The target was subunit M of eukaryotic translation initiation factor 3 (eif3m) from Schizosaccharomyces pombe.

Target sequence: DDEQSFAFLLEAVKMDNSTADEAVRELVQRAVNSPKYFFFDDIVTLPPVQQLEQSTLQLLGILSGGMTDDYVSWVAENHAHCQHQKFDEDAIARKMKLLTIASLATQAPNNTLSYGDVAKSLKIDENEVELWIIDVIRAGLVEGRMSQLTKTLSIHRSSY

The site was a mostly helical surface, and the binder was an antibody Fv, numbered sequentially along each chain.

Starting design: VH: EVTLKESGPALVKPTQTLTLTCTFSGFSLSTRGVGVGWIRQPPGKALEWLANIYWNDDKYYNPSLKNRLTISKDTSKNQVVLTMTNMDPVDTATYYCARIYYGSYFDYWGQGTMVTVSS VL: DIQMTQSPSSLSASVGDRVTITCLASQSISRYLAWYQQKPGKAPKLLIYAASSLQSGVPSRFSGSGSGTDYTLTISSLQPEDFATYYCQQSYSTPRTFGGGTKVEIK

Predicted structure:
Amino acid sequence: DDEQSFAFLLEAVKMDNSTADEAVRELVQRAVNSPKYFFFDDIVTLPPVQQLEQSTLQLLGILSGGMTDDYVSWVAENHAHCQHQKFDEDAIARKMKLLTIASLATQAPNNTLSYGDVAKSLKIDENEVELWIIDVIRAGLVEGRMSQLTKTLSIHRSSY
Amino acid sequence: EVTLKESGPALVKPTQTLTLTCTFSGFSLSTRGVGVGWIRQPPGKALEWLANIYWNDDKYYNPSLKNRLTISKDTSKNQVVLTMTNMDPVDTATYYCARIYYGSYFDYWGQGTMVTVSS
Amino acid sequence: DIQMTQSPSSLSASVGDRVTITCLASQSISRYLAWYQQKPGKAPKLLIYAASSLQSGVPSRFSGSGSGTDYTLTISSLQPEDFATYYCQQSYSTPRTFGGGTKVEIK
């Protein structure tokens, strides 16, 4: 069971600062590639993770607090690193879009996030925005109600 | 509508420091995801990448030249500056600045400026 | 550094010909490859990015293909404005490196 083995691996690295380099790298690879893992503060702060390559640490920093444009600039200079580390560039790009919407939702004035702001931040057509909002809600990062008439997301709760 | 233009000296003596300015319009380095790079081309030879700078001030240098290059930006003036120390006649080339937008590739280039390094 | 070897170094062709230019990388670059066109006295112009994606405003007679180490630029029907030097460039690994160029001349 991939999810169960990931949980064991995460707990093993948390409990043992001397965890073998291969296990630490597997943890990071699985976390960055996973469509279900979003909270990178738990990983980036681990002492054995802090010993990894600067490029990997930069990516983890982007995943823990950055926006999609930070990733786009980073990956443009790190294609070979992603291939070597087996980081799935497209999976991470998708994750960054979801995390960006979650960040925008947390900061939205009056708990209202416009589709225009989402489209601008993600650099997508406004007509694609609702599909992404559905995905961010399914991921459990945001709770809210969409309105096509006002082209807004009314935010009830944001976990990010 | 996107334009870039290089400016700087046409002639530099060996050992001197070269400073080149890229002035651009039609885009801004305040726009997230945007970068500007420098590339040179010696007469009749291949293009050589020098350095990139991004909107968030991240900087990347060609490792073979890393000790000689400094790249910086002034977002309010729409300018990127490249400084190259200890110039040598082998550095004679046309120097280009170019935009990076949403990718790894240079989509708009300046016209280039020829720099000759000679006694 | 990844070496990019272009062939041929030059070719002569007539308007309407199909032209094929190749670029060989010294190691796999996973399709992180661009093609540029440069006319005498002018700056390069981006034609193709990501090995096969056509840049906005570039005529559809240009196409790119390839994977791994072997990449190809094809001009399906050569036009008078296509006489230029063409360069490939990898962006897989630092430093970014360019091929030596292929000069396309009118016959």
């Amino acid at each position: 069971d991939d999810e169960q083995s990931f949980a064991f691996l995460l707990e093993a690295v948390k409990m043992d600062n001397s965890t073998a380099d291969e296990a630490v790298r597997e943890l990071v690879q699985r976390a960055v590639n996973s469509p279900k893992y979003f909270f990178f503060d738990d990983i980036v702060t681990l002492p054995p993770v802090q010993q990894l390559e600067q490029s990997t640490l930069q990516l983890l920093g982007i995943l823990s607090g950055g926006m999609t444009d930070d990733y786009v600039s980073w990956v443009a200079e790190n294609h070979a690193h992603c291939q070597h580390q087996k980081f799935d560039e497209d999976a991470i790009a998708r994750k960054m879009k979801l995390l960006t919407i979650a960040s925008l939702a947390t900061q939205a004035p009056n708990n209202t996030l416009s589709y225009g702001d989402v489209a601008k931040s993600l650099k997508i057509d406004e007509n694609e925005v609702e599909l992404w909002i559905i995905d961010v809600i399914r991921a459990g990062l945001v709770e809210g109600r969409m309105s096509q008439l006002t082209k807004t997301l009314s935010i009830h709760r944001s976990s990010y | 509508e996107v334009t870039l233009k290089e400016s700087g000296p046409a002639l530099v003596k060996p050992t001197q420091t070269l400073t080149l300015t890229c002035t651009f319009s039609g885009f801004s380095l305040s726009t997230r995801g945007v970068g500007v790079g420098w590339i040179r081309q010696p007469p009749g030879k291949a293009l050589e990448w020098l350095a990139n700078i991004y909107w968030n001030d991240d900087k990347y240098y060609n490792p073979s030249l890393k000790n000689r290059l400094t790249i910086s930006k002034d977002t309010s003036k729409n300018q990127v500056v490249l400084t190259m120390t200890n110039m040598d006649p082998v550095d004679t080339a046309t120097y280009y600045c170019a935009r990076i937008y949403y990718g790894s590739y240079f989509d708009y280039w300046g016209q280039g400026t020829m720099v000759t390094v000679s006694s | 550094d990844i070496q990019m070897t272009q062939s041929p170094s030059s070719l002569s062709a007539s308007v309407g010909d199909r032209v094929t230019i190749t670029c060989l990388a010294s190691q796999s670059i996973s399709r992180y490859l661009a093609w540029y066109q440069q006319k005498p006295g002018k700056a390069p112009k981006l034609l193709i990015y990501a090995a096969s994606s056509l840049q906005s405003g570039v005529p559809s007679r240009f196409s790119g293909s390839g994977s791994g180490t072997d990449y190809t630029l094809t001009i399906s029907s050569l036009q008078p404005e296509d006489f230029a030097t063409y360069y490939c460039q990898q962006s897989y690994s630092t430093p970014r490196t360019f091929g030596g160029g292929t000069k396309v001349e009118i016959k």

In the starting model, VH Arg32 formed salt bridges with target Asp69 and Asp70. VH Asn52, Tyr54 and Tyr60 joined VL Arg96 around target Glu77, while VL Tyr32 and Tyr92 covered target His79, Ala80, Gln83 and Glu89. Every structure and binding verdict here was a computed prediction, not a measurement.

## Mutant 1: VL Arg31Ser, Ser93Arg

With VL Arg31Ser and Ser93Arg applied, predicted binding stayed about the same. VL position 31 made no stable contact as either residue. VL Arg93 rested against target Ala80, which the serine had only grazed, but the pair brought no net benefit. The starting design remained the running best.

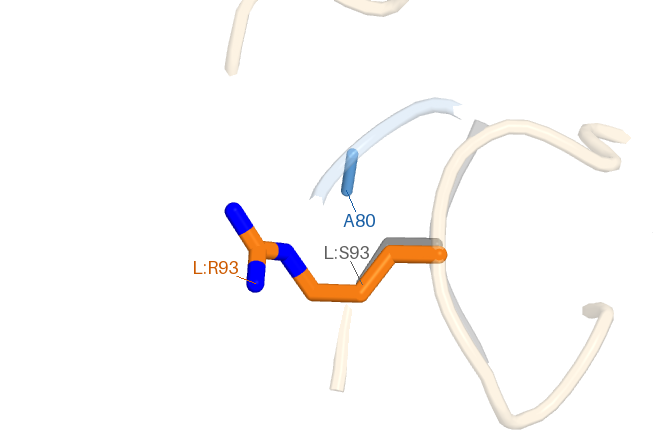
VL Ser93Arg beside target Ala80, with the old side chain gray, the new one orange and the target blue. Dashes in these pictures mark polar contacts in a single prediction; the text counts only contacts that most of the models share.

## Mutant 2: VH Asp58Asn, VL Arg31Ser

This mutant combined VH Asp58Asn with VL Arg31Ser; predicted binding was greatly diminished. Neither original residue had held the target steadily, and the mutant could not be placed reliably, so contacts did not explain the loss. Both mutations were dropped.

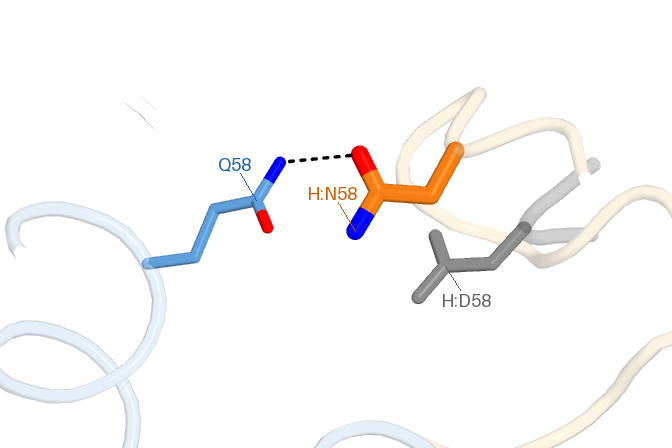
VH Asp58Asn, shown with target Gln58.

## Mutant 3: VL Arg31Ser, Thr94His

For the VL Arg31Ser and Thr94His variant, the computed verdict was a severely impaired binder. VL Thr94, in CDR-L3, had lightly touched target Glu77. No dependable pose emerged to show what the larger histidine did there or which mutation was responsible. The running best was unchanged.

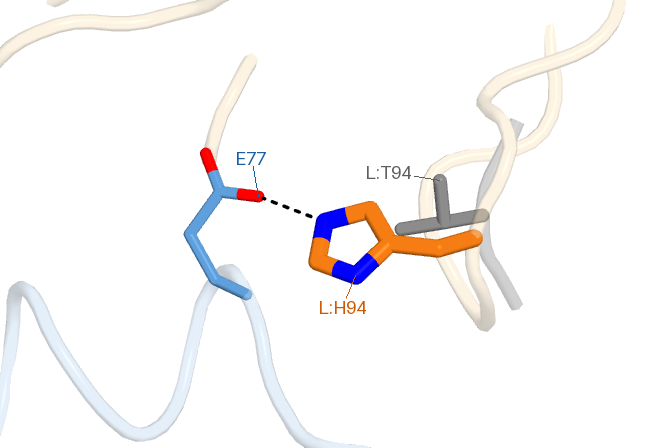
VL Thr94His, shown with target Glu77.

## Mutant 4: VL Ser30Arg, Arg31Ser

When VL Ser30Arg and Arg31Ser were applied, modelled binding strengthened. The pair shifted an arginine one place along CDR-L1. VL Ser30 had scarcely reached target Gln83, whereas the long Arg30 side chain lay against it and formed a hydrogen bond. VL position 31 still had no steady partner, so the added reach was the likelier cause, apparently outweighing a lost hydrogen bond between VH Ser104 and target His79. This mutant became the running best.

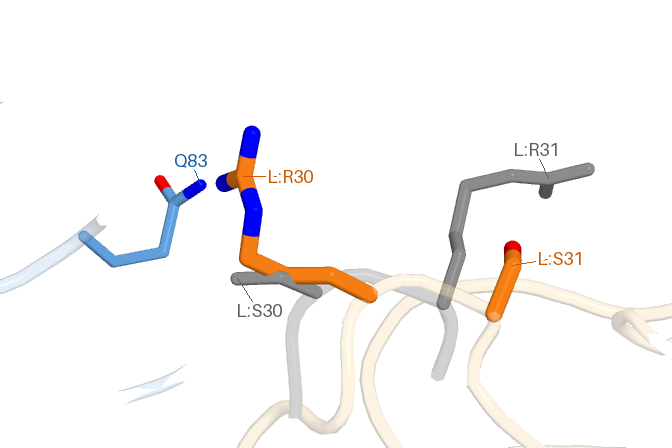
VL Ser30Arg and Arg31Ser, shown with target Gln83.

## Mutant 5: VH Asp58Lys, VL Arg30Ser

This mutant carried VH Asp58Lys and VL Arg30Ser; expected binding fell sharply, and no reliable pose was found. The reversion removed the arginine that had engaged target Gln83, while the lysine reversed a CDR-H2 charge with no steady target contact. Both mutants that replaced VH Asp58 fared badly, hinting at an indirect role, but both also lost a CDR-L1 arginine. Neither mutation was kept.

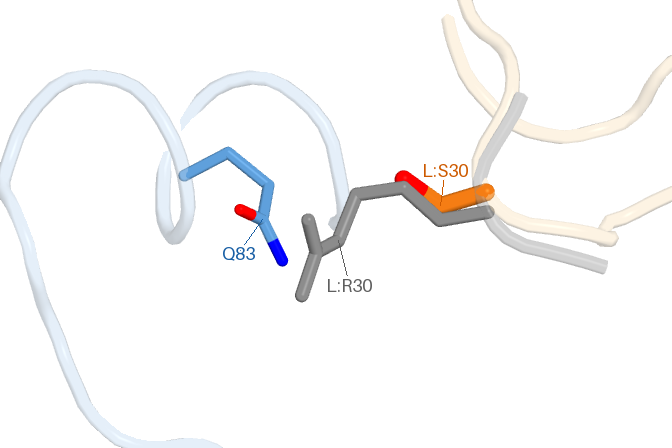
VL Arg30Ser, shown with target Gln83.

## Mutant 6: VH Thr31Asp, VL Thr94His

The VH Thr31Asp and VL Thr94His variant was predicted to be an improved binder. VH position 31 had no stable contact before or after. VL His94 packed against target Glu77 and hydrogen-bonded to it, where threonine had only brushed it. An imidazole can donate a hydrogen bond to a carboxylate, which plausibly helped. Yet the same histidine had appeared in mutant 3, so any benefit seemed to depend on VL Arg30, VH Asp31 or both. Both mutations entered the running best.

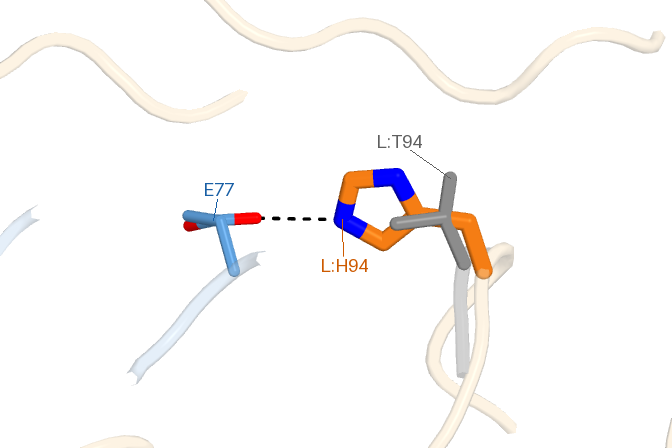
VL Thr94His beside target Glu77.

## Mutant 7: VH Tyr102Leu, Gly103Tyr

With VH Tyr102Leu and Gly103Tyr applied to CDR-H3, predicted binding weakened. VH Tyr102 had hydrogen-bonded to target Asp69 and lain against Asp69, Val72 and Lys123. Leucine, lacking the ring and hydroxyl, only skimmed target Val72, Ala76 and Lys123. VH Tyr103 found no steady partner where glycine had grazed target Val72 and Ala76. New packing of VH Ser104 against target Ala76 apparently did not compensate, and the pair was discarded.

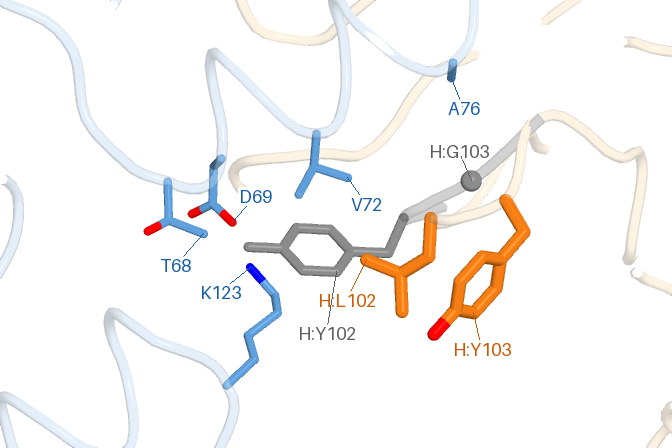
VH Tyr102Leu and Gly103Tyr, shown with target Asp69, Val72, Ala76 and Lys123.

## Mutant 8: VL Arg30Tyr

This mutant carried VL Arg30Tyr alone; computed binding was diminished. The arginine's hydrogen bond and packing with target Gln83 disappeared, and the Fv adopted a different pose, with the tyrosine against target Gly61, Ile62 and Gly65. A rigid, neutral ring seemed a poor substitute for a flexible, charged donor. The running best kept VL Arg30.

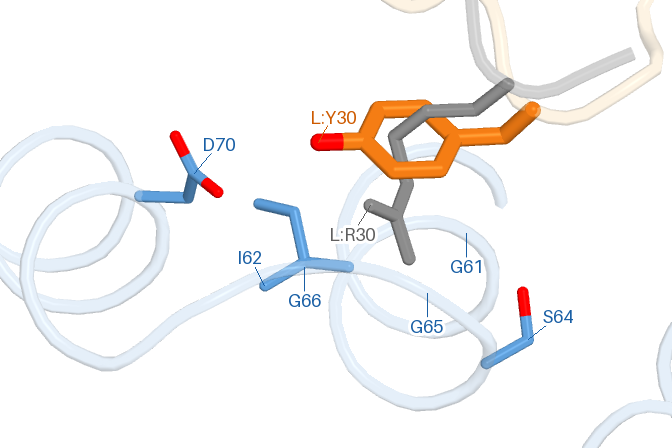
VL Arg30Tyr near target Gly61, Ile62 and Gly65, with the old binder laid onto the new pose.

## Mutant 9: VH Trp55Tyr, VL Tyr92Gln

For the VH Trp55Tyr and VL Tyr92Gln variant, the modelled verdict was an improved binder. VH Trp55 had covered target Asp69 and Asp70 and hydrogen-bonded to Ser73; tyrosine instead packed against and hydrogen-bonded to Asp70. VL Gln92 gave up the ring's packing on target His79, Ala80 and Gln83, but kept the backbone hydrogen bond with Ala80 and added a bond to Gln83. Two glutamine amides can pair well because each both donates and accepts.

Elsewhere, VH Tyr101 gained a hydrogen bond to target Lys123, and VL Arg30 moved its bond from target Gln83 to the His79 backbone. VH Arg32 traded its salt bridge with target Asp69 for packing against Asp70, and VL Tyr32 lost its bond to target His79. This mutant became the running best.

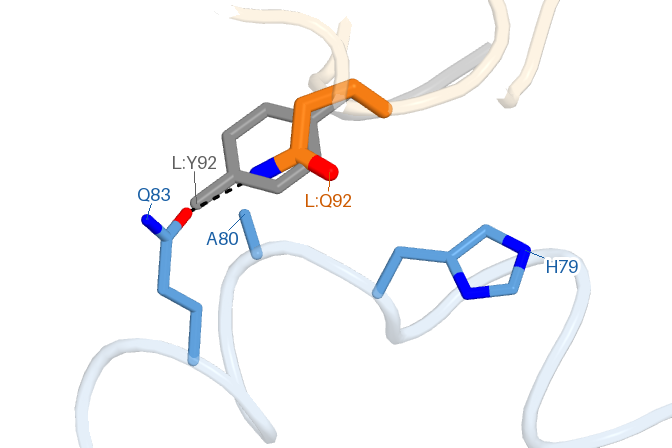
VL Tyr92Gln, shown with target His79, Ala80 and Gln83.

## Mutant 10: VL Ser91Ala

When VL Ser91Ala was applied, expected binding persisted essentially unchanged. Both residues only brushed target Ala76 and His79, suggesting that the hydroxyl mattered little. VH Ser104 gained a hydrogen bond to target Glu77 and VL Gln92 settled against target His79, without evident benefit. The mutation was not kept.

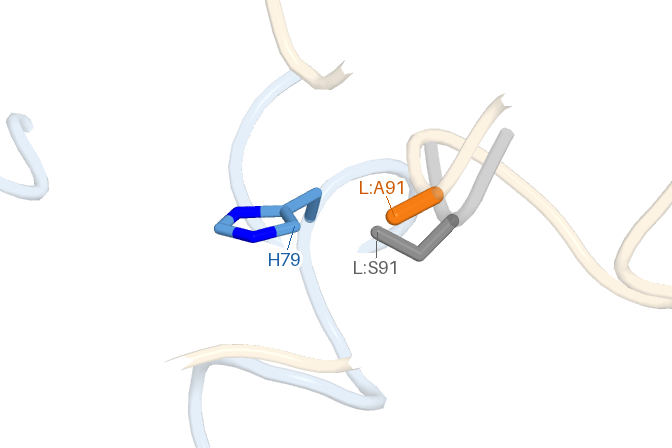
VL Ser91Ala, shown with target His79.

## Mutant 11: VH Tyr55Trp

This mutant carried the reversion VH Tyr55Trp; predicted binding was preserved. Tryptophan exchanged the tyrosine's bond to target Asp70 for its earlier contacts with Asp69, Asp70 and Ser73. The links from VH Arg32 to target Asp69 and from VL Arg30 to target Gln83 returned, while target Lys123 bonded to the VH Arg32 backbone instead of VH Tyr101. Since either aromatic served, VL Gln92 probably accounted for the gain in mutant 9. The running best retained VH Tyr55.

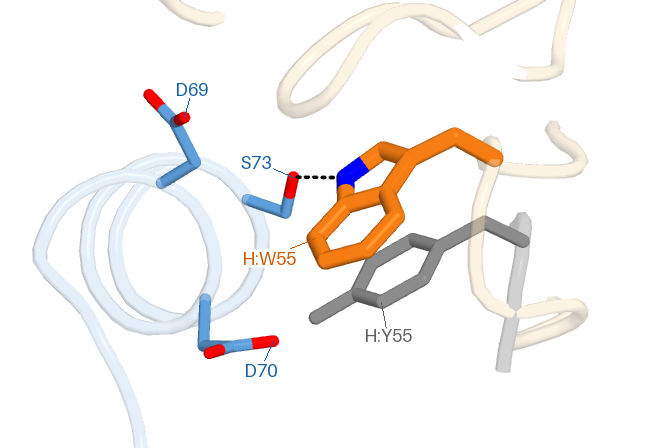
VH Tyr55Trp, shown with target Asp69, Asp70 and Ser73.

## Mutant 12: VH Ile100Leu

The VH Ile100Leu variant was computed to be an equivalent binder. Neither of these similar hydrophobic residues touched the target steadily. VH Tyr102 gained a hydrogen bond to the backbone of target Leu122, and VL Gln92 packed against target His79, but the running best stood.

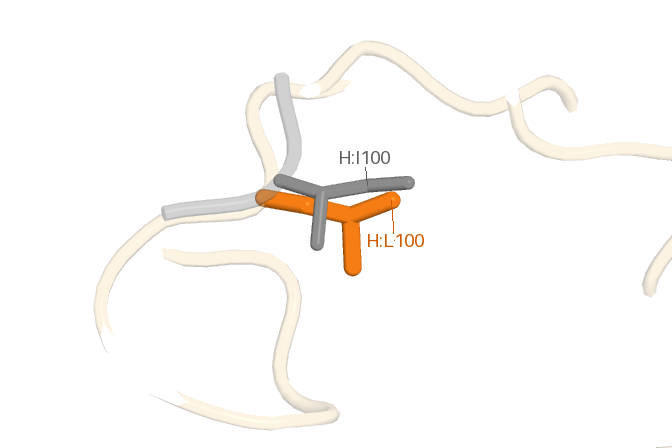
VH Ile100Leu, with no target residue near enough to draw.

## Mutant 13: VH Tyr102Leu, Gly103Tyr

When VH Tyr102Leu and Gly103Tyr were applied to the newer running best, modelled binding weakened drastically. No trustworthy pose remained. Losing the ring against target Val72 and Lys123, or putting bulk in place of a flexible glycine, could have disturbed CDR-H3, but the effects were not separated. The pair was again dropped.

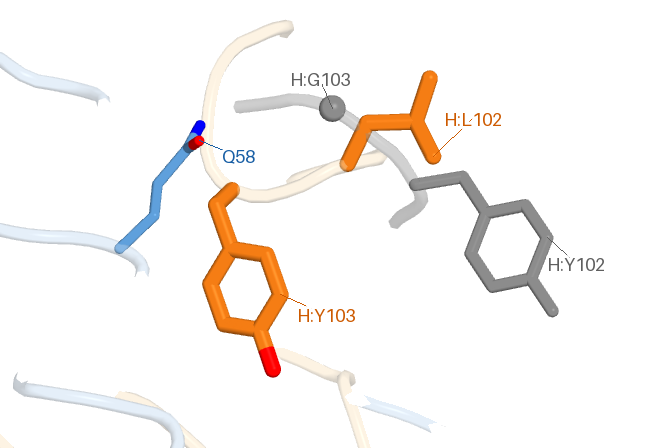
VH Tyr102Leu and Gly103Tyr with target Gln58, the old binder laid onto the new pose.

## Mutant 14: VH Gly103Tyr, VL Arg30Tyr, Gln92Tyr

This mutant combined VH Gly103Tyr with VL Arg30Tyr and Gln92Tyr; predicted binding was greatly diminished, and the pose changed. VL Arg30 had engaged target His79 and Gln83 and formed a salt bridge with Glu89. Its replacement lay against target Gly61, Ile62, Gly65 and Gly66 and bonded to Asp70. VL position 92 left target Ala80 and Gln83 for Gln54 and Gln58, and VH Tyr103 met target Gln51. These contacts apparently could not replace the polar network, and none of the mutations was kept.

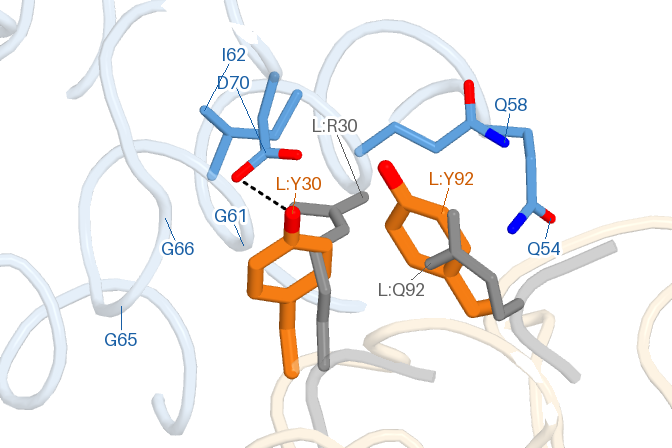
VL Arg30Tyr and Gln92Tyr with target Gln54, Gln58, Ile62 and Asp70, the old binder laid onto the new pose.

## Final design

Mutant 9 was the overall best, predicted to bind far better than the start. It carried VH Thr31Asp and Trp55Tyr with VL Ser30Arg, Arg31Ser, Tyr92Gln and Thr94His.

Final sequence: VH: EVTLKESGPALVKPTQTLTLTCTFSGFSLSDRGVGVGWIRQPPGKALEWLANIYYNDDKYYNPSLKNRLTISKDTSKNQVVLTMTNMDPVDTATYYCARIYYGSYFDYWGQGTMVTVSS VL: DIQMTQSPSSLSASVGDRVTITCLASQSIRSYLAWYQQKPGKAPKLLIYAASSLQSGVPSRFSGSGSGTDYTLTISSLQPEDFATYYCQQSQSHPRTFGGGTKVEIK

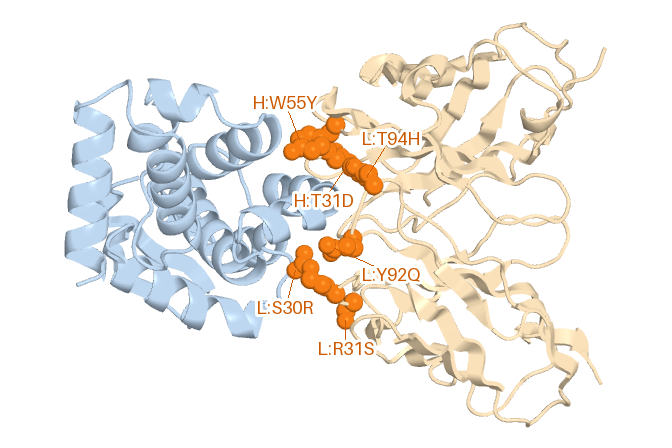
The final complex, with the target pale blue, the binder pale orange and side chains that differ from the start as orange spheres.

The predictions favored positive charges and hydrogen-bond donors facing the target's acidic residues. VH Arg32 and either tyrosine or tryptophan at VH 55 met target Asp70. VH Asn52, Tyr54 and Tyr60 surrounded target Glu77 with VL Arg96 and His94, although the histidine's value depended on its background. Along target His79 to Glu89, the models preferred long polar side chains, arginine at VL 30 and glutamine at VL 92, alongside VL Tyr32. Near target Val72 and Lys123, they favored a CDR-H3 retaining VH Tyr101, Tyr102 and Gly103.

They disfavored tyrosine at VL 30, the VH Leu102 and Tyr103 pair and, less certainly, replacing VH Asp58. Conservative swaps at VL 91 and VH 100 offered no predicted gain.